Mutations at the interface between a nanobody and IacB

A helix of the bacterial protein IacB presents a phenylalanine ring to the nanobody studied here. Beside it lie a tryptophan and charged helical residues, and nearby loops mix aspartates with nonpolar side chains. All structures and effects on binding come from computer prediction, not measurement.

Target sequence: MAVDFVPPEVPKPYRAILLGAATNGWFEASDEERREKVLPRFRQMIDEWKGMGAKVLATLDDDLFMVGQPGAPDFTWYLIFEIPSLEALAAMIQCLRKTVDGVRLDRYIRIEARLGRPFFLLESH

Starting binder: QVQLVETGGGLVQPGGSLRLSCTASGFTYINSDMTWYRQAPGKQRELVAVIFTRSGSINYTDSVRGRFTISRDNTKNMVYLQMNSLKPEDTAVYYCNVEWDFSWGQGTQVTVSS

Co-folded model of the target and the binder:
């Protein structure tokens, strides 16, 4: 009996959480640069992600208060998407490195992504 | 938006020290990254220090590193800026702020002169 070497297929669509933080570049920027250049480009990037098939499921500004011991990383906002493919996620992250109208978002924000499935206890597949 | 009130400014001689306080009134963003900025006459407001709430990591602008210390007391919803070895170029209005807020308080004046 031959052994199957084809990797298991990961079911689509994927659920992704993007963990976001401001960088030193954000805090060093002027009010005008943040308001008139950075945030509009950030909004534009979200629209580009939607054009790649990403669907917003939830957003959270993690700024009110916390219960429990904080973990590590300095993430303060979270975006939860349904995405159509791993290739789409990679393309979404690459948008941070594009310079559009003199703005490159990865100077101002940092994003890490976690890819997964709906939480097993509360949602069926 | 949150109301942040800066206190603790004053007139001090070179080499002196001051401790600034940032007090929130009303609802606050207790988990937000907190900052101090300063603005000298005729200059743009500049970052002085940021404390990243989750890790406690701190960054300072080069001109104050080693002289200023930002700290935070979450139980009192307070942020502090301890300023030591003050120089005339530290003369400015000092402001505290949070990560996404573009609203600025009145600030607190720090004047370093003999």
């Amino acid at each position: 009996m031959a052994v199957d070497f084809v990797p298991p297929e990961v079911p689509k669509p994927y659920r992704a959480i993007l963990l976001g933080a401001a960088t030193n570049g954000w805090f060093e920027a002027s009010d005008e640069e943040r308001r008139e250049k950075v945030l509009p480009r950030f909004r534009q990037m979200i629209d580009e992600w939607k054009g790649m098939g990403a669907k917003v499921l939830a957003t959270l500004d993690d700024d009110l208060f916390m219960v429990g011991q904080p973990g590590a990383p300095d993430f303060t906002w979270y975006l939860i998407f349904e995405i159509p493919s791993l290739e789409a996620l990679a393309a979404m992250i690459q948008c941070l490195r594009k310079t559009v109208d003199g703005v490159r978002l990865d100077r101002y924000i940092r994003i890490e992504a976690r890819l997964g499935r709906p939480f097993f206890l509360l949602e069926s597949h | 938006q949150v109301q942040l009130v800066e206190t603790g400014g004053g007139l001090v001689q070179p080499g002196g020290s001051l401790r600034l306080s940032c007090t929130a009134s009303g609802f606050t963003y207790i988990n937000s990254d907190m900052t101090w900025y300063r603005q000298a006459p005729g200059k743009q407001r500049e970052l002085v220090a940021v404390i990243f709430t989750r890790s406690g990591s701190i960054n300072y602008t080069d001109s104050v590193r080693g002289r200023f210390t930002i700290s935070r007391d979450n139980t009192k919803n307070m942020v502090y800026l301890q300023m030591n070895s003050l120089k005339p170029e530290d003369t400015a209005v000092y402001y505290c702020n949070v990560e996404w807020d573009f609203s600025w308080g009145q600030g607190t004046q720090v004047t370093v002169s003999s």

Each chain is numbered sequentially, not by an antibody scheme. The ring is target F27, initially surrounded by binder D33, T35, L47, V50, F52 and E99. Every mutation is in the binder, and each candidate is built on, and compared with, the best design so far.

1. With S to Y at position 55 and F to W at position 102, the variant will presumably bind far more weakly than the starting design. Binder S55 hydrogen-bonds to target D74, while binder F102 rests against target W26, R34, R35 and L39. Larger rings may crowd these sites, but no reliable pose emerges to show it.

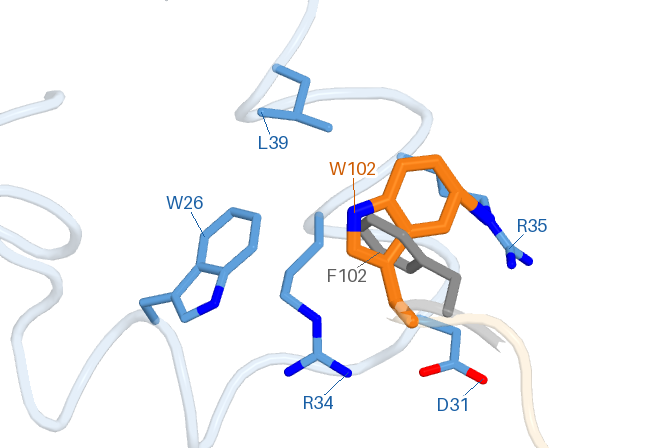
F to W at position 102 near target W26, R35 and L39, with old side chains gray, new ones orange and target residues blue. In every panel, a dashed line is a polar contact in that particular model; the discussion ignores those that don't recur across predictions.

2. Carrying F to Y at position 27 and Y to H at position 29, the candidate is predicted to perform on par with the starting design, which is retained. Binder position 27 loses its packing on target L64, and position 29 still only grazes that loop. These CDR1 contacts appear peripheral.

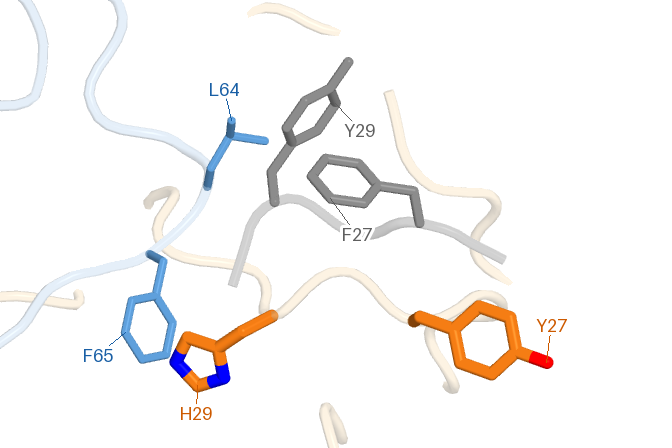
Mutations at positions 27 and 29 near target L64 and F65, with the old binder superimposed.

3. With Y to R at position 29, V to W at 50 and R to K at 54, the predicted hold loosens. The pose is uncertain. Lysine keeps the charge that pairs with target D62, whereas tryptophan may be too large for the place where binder V50 meets target F27.

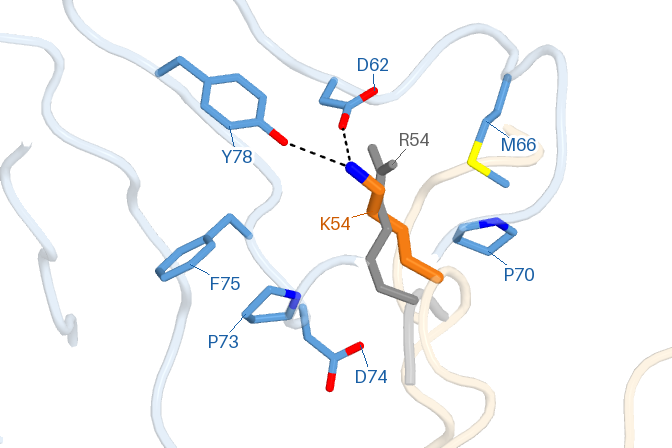
R to K at position 54 near target D62, M66 and D74.

4. The variant with N to M at position 31 and T to F at 35 is expected to bind much more weakly, and cannot be placed with confidence. Methionine lacks the amide with which binder N31 bonds to the target F65 backbone. Phenylalanine also adds bulk where binder T35 already touches target F27.

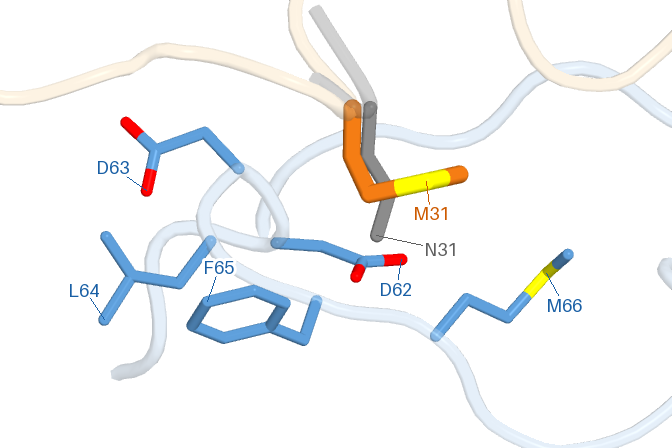
N to M at position 31 beside target D63, F65 and M66.

5. With I to L at position 30 and R to I at 54, the candidate performs worse in the prediction, and its placement is doubtful. Binder I30 normally lies against target F65. Isoleucine at 54 cannot reproduce the arginine's salt bridge to target D62, a plausible cost.

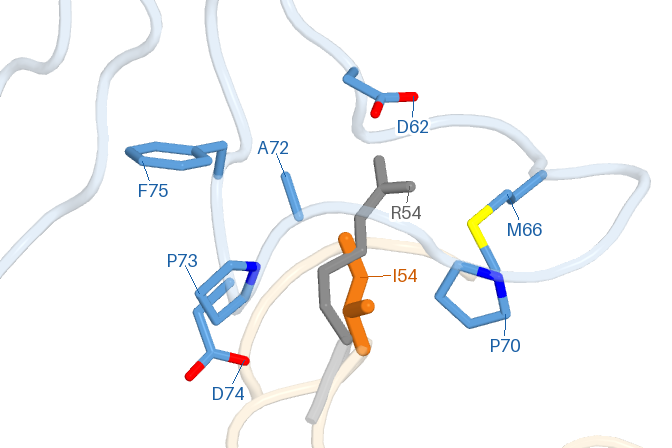
R to I at position 54 near target D62, M66 and D74.

6. With R to K at position 54 and N to H at 59, the modelled hold tightens, and this becomes the best design so far. The CDR2 lysine keeps the salt bridge to target D62 and newly reaches target P70 and the F75 backbone. Histidine adds hydrogen bonds to target N24 and E28, where asparagine merely rested on N24. Either may contribute, and the lysine alone seems unlikely to explain candidate 3.

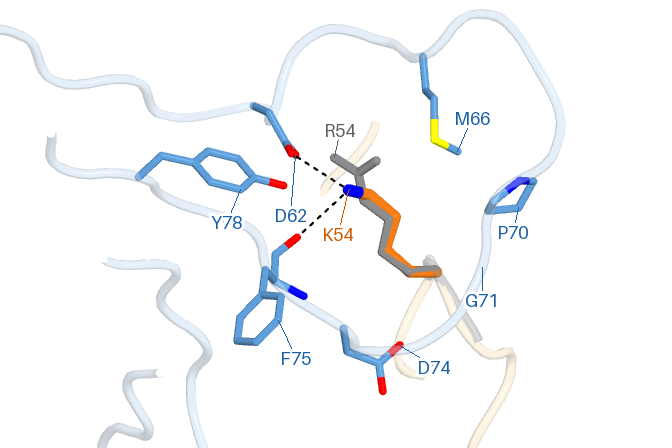
R to K at position 54 among target D62, P70, D74 and F75.

7. Combining N to S at position 31, T to D at 35 and T to N at 53 will presumably weaken binding greatly. No dependable pose results. Serine may be too short to replace binder N31 along the target D62 loop, and aspartate puts a charge against target F27. Binder T53 has no lasting contact to lose.

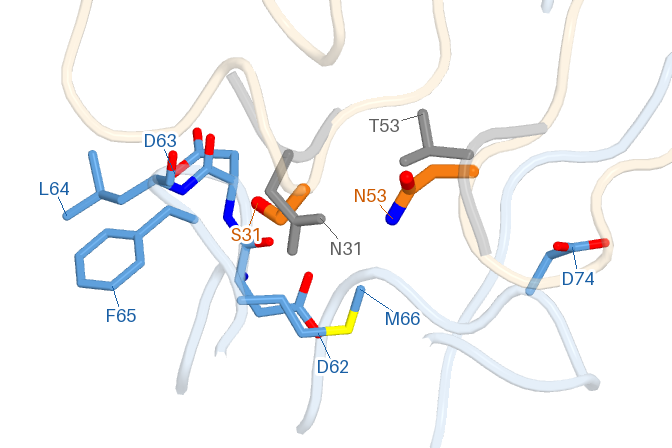
Mutations at positions 31 and 53, overlaid on the earlier pose near target D62, D63 and D74.

8. With Y to L at position 29, D to S at 33 and K to L at 54, predicted performance is far worse. Binder position 29 shifts from target F65 to D63, and S33 still meets target F27. Of the lysine's partners, leucine keeps only target M66, so the missing salt bridge and backbone bond are likely costs.

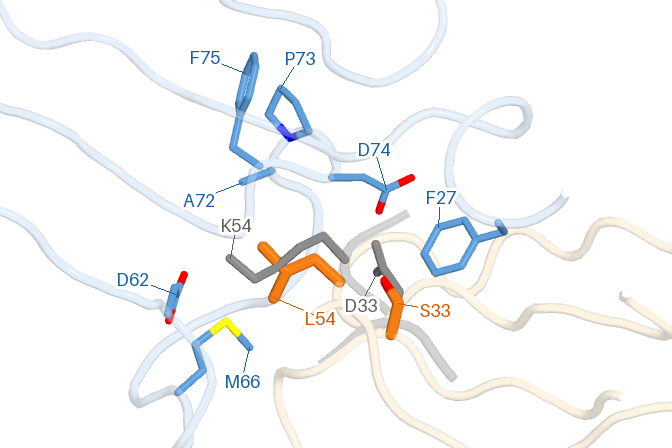
Mutations at positions 33 and 54 near target F27, D62 and M66.

9. With F to W at position 52 and H back to N at 59, the computed hold is essentially unchanged, and candidate 6 is kept. The indole still packs on target F27 and D74 and adds a hydrogen bond to the target A22 backbone. Asparagine gives up the bond to target E28, so gain and loss may cancel.

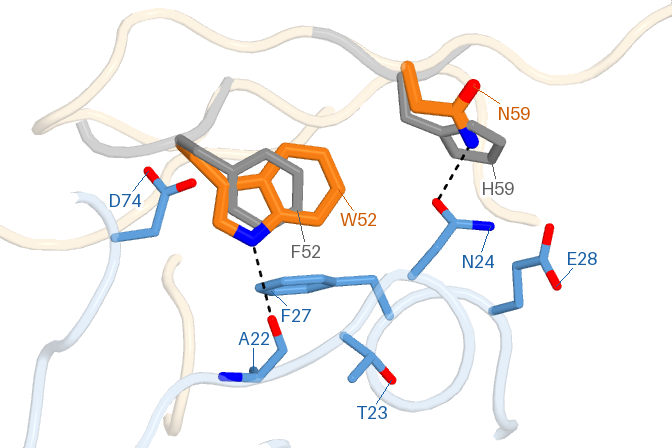
Mutations at positions 52 and 59 near target A22, N24 and E28.

10. The variant with F to E at position 52 and E to S at 99 is expected to bind more weakly. Binder E52 leaves target F27 and brings a negative charge close to target D74, which should repel it. In CDR3, serine abandons the glutamate's contacts with target A22, W26 and T76, scarcely reaching F27.

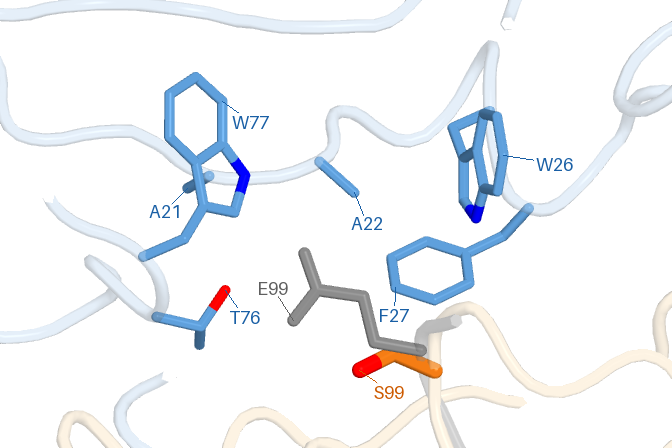
E to S at position 99 near target A22, W26, F27 and T76.

11. With I to S at position 30, V to A at 50 and S to L at 55, the candidate is predicted to perform far worse, and its pose is unresolved. Binder I30 is by now marginal at the interface. More plausibly, alanine leaves target F27 less covered, or leucine's lack of a hydroxyl costs a bond to target D74.

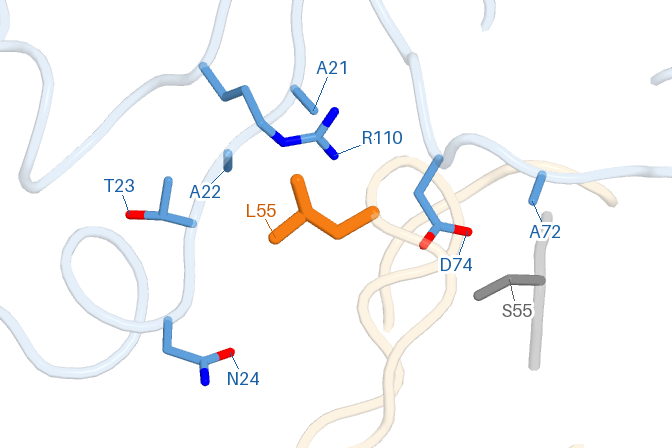
S to L at position 55, overlaid on the earlier pose near target D74.

12. With F to L at position 52 and F to D at 102, the predicted hold loosens greatly. No trustworthy pose is found. Leucine offers target F27 a smaller surface, and aspartate, despite the target arginines nearby, seems a poor substitute for a ring against target W26 and L39.

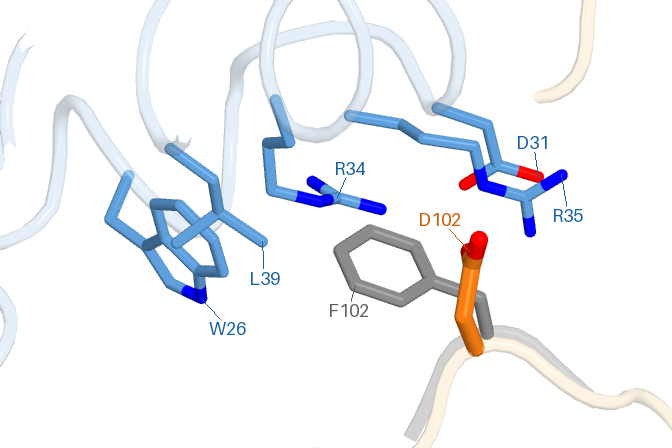
F to D at position 102, overlaid on the earlier pose near target W26, R35 and L39.

13. The variant with F to R at position 52 and T to I at 53 will presumably bind far more strongly, and becomes the best design so far. Arginine preserves packing on target F27 and D74 while hydrogen-bonding to target N24 and the A22 backbone. Its positive charge probably suits this acidic neighborhood. Binder I53 just brushes target T76, but its share cannot be separated.

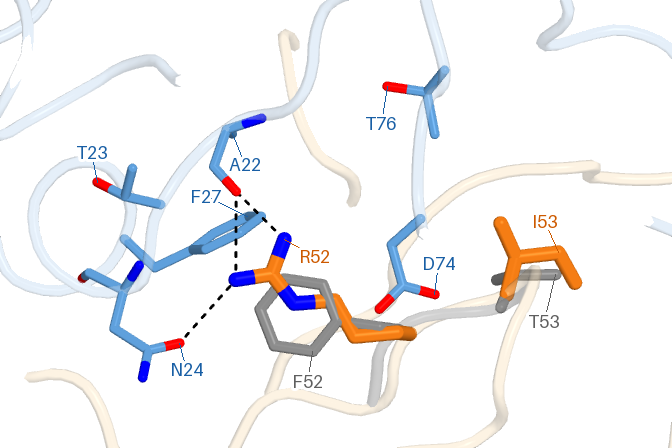
Mutations at positions 52 and 53 near target A22, N24, D74 and T76.

14. With R to N at position 52 and H to K at 59, modelled performance is much worse. The shorter asparagine bonds to the target D74 backbone but no longer reaches target A22, N24 or F27. Lysine loses the histidine's bonds to target N24 and E28, suggesting that positive charge alone is insufficient there.

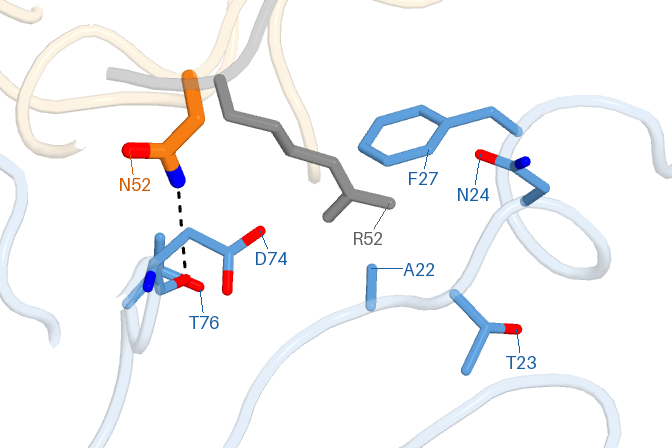
R to N at position 52 near target A22, N24 and D74.

15. With Y to F at position 29, D to Y at 33 and S to L at 57, the computed hold loosens sharply. Binder positions 29 and 57 have little contact before or after. Binder Y33 keeps target F27 and gains T76 and the D74 backbone, but binder N31, R52 and K54 each lose contact elsewhere. The ring may displace its neighbors.

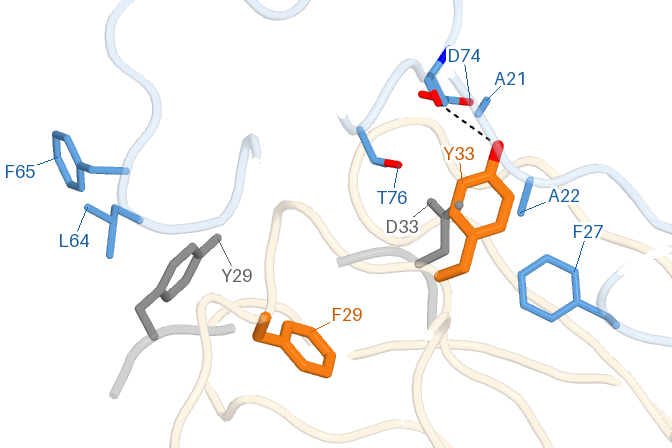
Mutations at positions 29 and 33 near target F27, F65, D74 and T76.

16. The variant with N to R at position 31 and I to M at 53 is expected to bind more weakly. Neither new residue settles on the target. Binder N31's backbone-directed bonds to target D62 and D63 disappear, suggesting that fit matters more here than opposite charge.

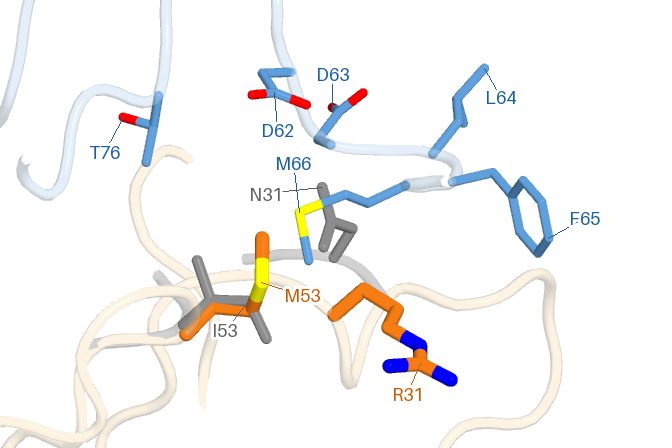
Mutations at positions 31 and 53 near target D62, D63 and T76.

17. With Y to F at position 29 and K to L at 54, the candidate performs far worse in the prediction. Binder F29 gains packing on target F65. Leucine touches target M66 and D74 but forfeits the salt bridge to target D62 and the hydrogen bonds to F75 and Y78. As in candidate 8, losing the amine is the likeliest cause.

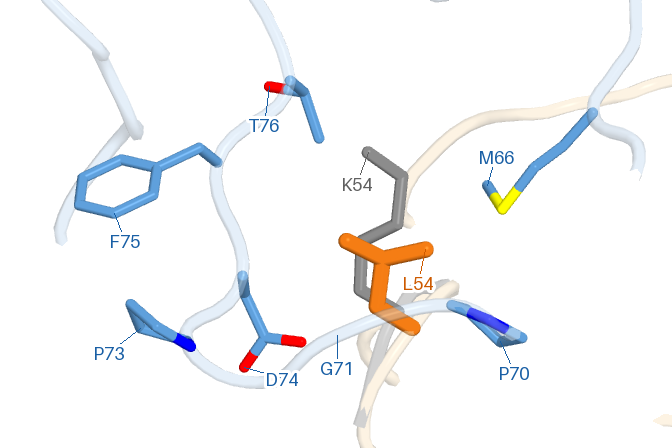
K to L at position 54 near target M66, D74 and F75.

18. With S to N at position 32, E to L at 99 and D to R at 101, the predicted hold tightens, giving a new best design so far. Leucine trades the glutamate's hydrogen bonds for packing on target A22, W26 and F27, a patch that plausibly prefers a nonpolar partner. Binder N32 settles against target D63, and binder W100 gains a bond to target D61. Binder R101 has no stable partner, and no single mutation can be credited.

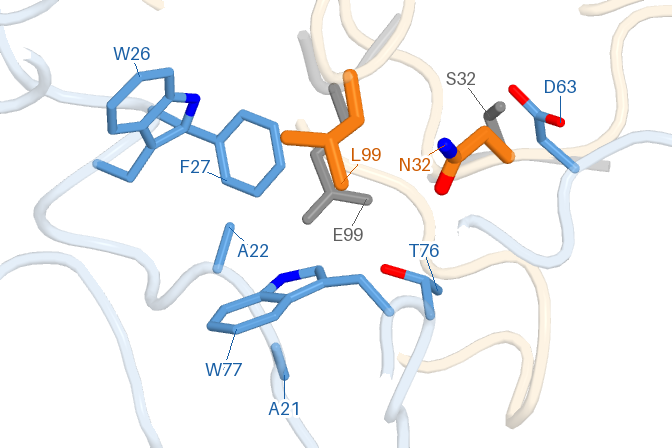
Mutations at positions 32 and 99 near target W26, F27 and D63.

19. Combining S to Y at position 55, L to F at 99 and F to Y at 102 will presumably weaken binding greatly. Binder Y55 reaches target A72 but loses the side-chain bond to target D74. Binder F99 leaves target A22, W26 and F27 for W77, and Y102 disengages. The larger side chains apparently fit poorly.

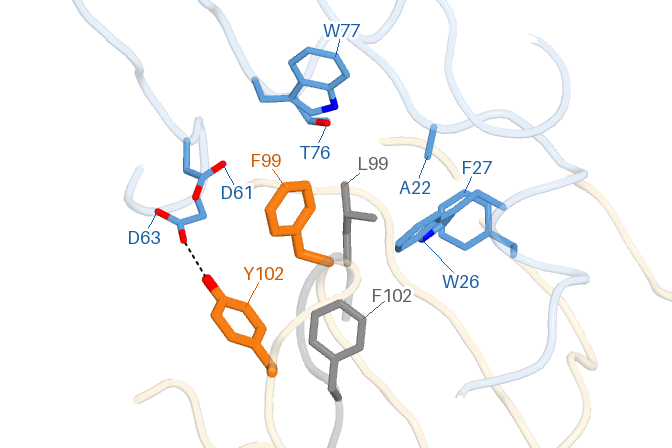
Mutations at positions 99 and 102 near target W26, F27 and W77.

Candidate 18 is the best overall, with a confidently modelled interface and far stronger predicted binding than the start. It carries forward binder N32, R52, I53, K54, H59, L99 and R101.

Final binder: QVQLVETGGGLVQPGGSLRLSCTASGFTYINNDMTWYRQAPGKQRELVAVIRIKSGSIHYTDSVRGRFTISRDNTKNMVYLQMNSLKPEDTAVYYCNVLWRFSWGQGTQVTVSS

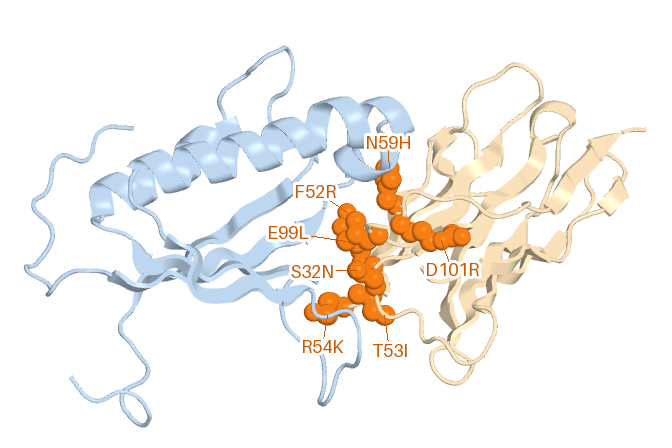
The final complex, with the target pale blue, the binder pale orange and mutated side chains as orange spheres.

The predictions favor close nonpolar packing around target W26 and F27, supplied by binder T35, L47, V50, L99, W100 and F102. Along the polar edge they favor long, positive hydrogen-bond donors: binder R52 toward target A22 and N24, and K54 toward target D62. Binder S55 offers target D74 a small hydroxyl, H59 bonds to target N24 and E28, and N31 fits against the target D63 loop. The unmutated framework residues Y37, R45 and W104 engage target D31 and R34.

Because mutations always come in groups, these preferences remain inferences. The predictions disfavor added bulk at binder positions 33, 35, 50 and 55, a negative charge at 52, and a nonpolar residue at 54. They likewise discourage replacing binder N31 or F102, or placing either a very small residue or a ring at 99.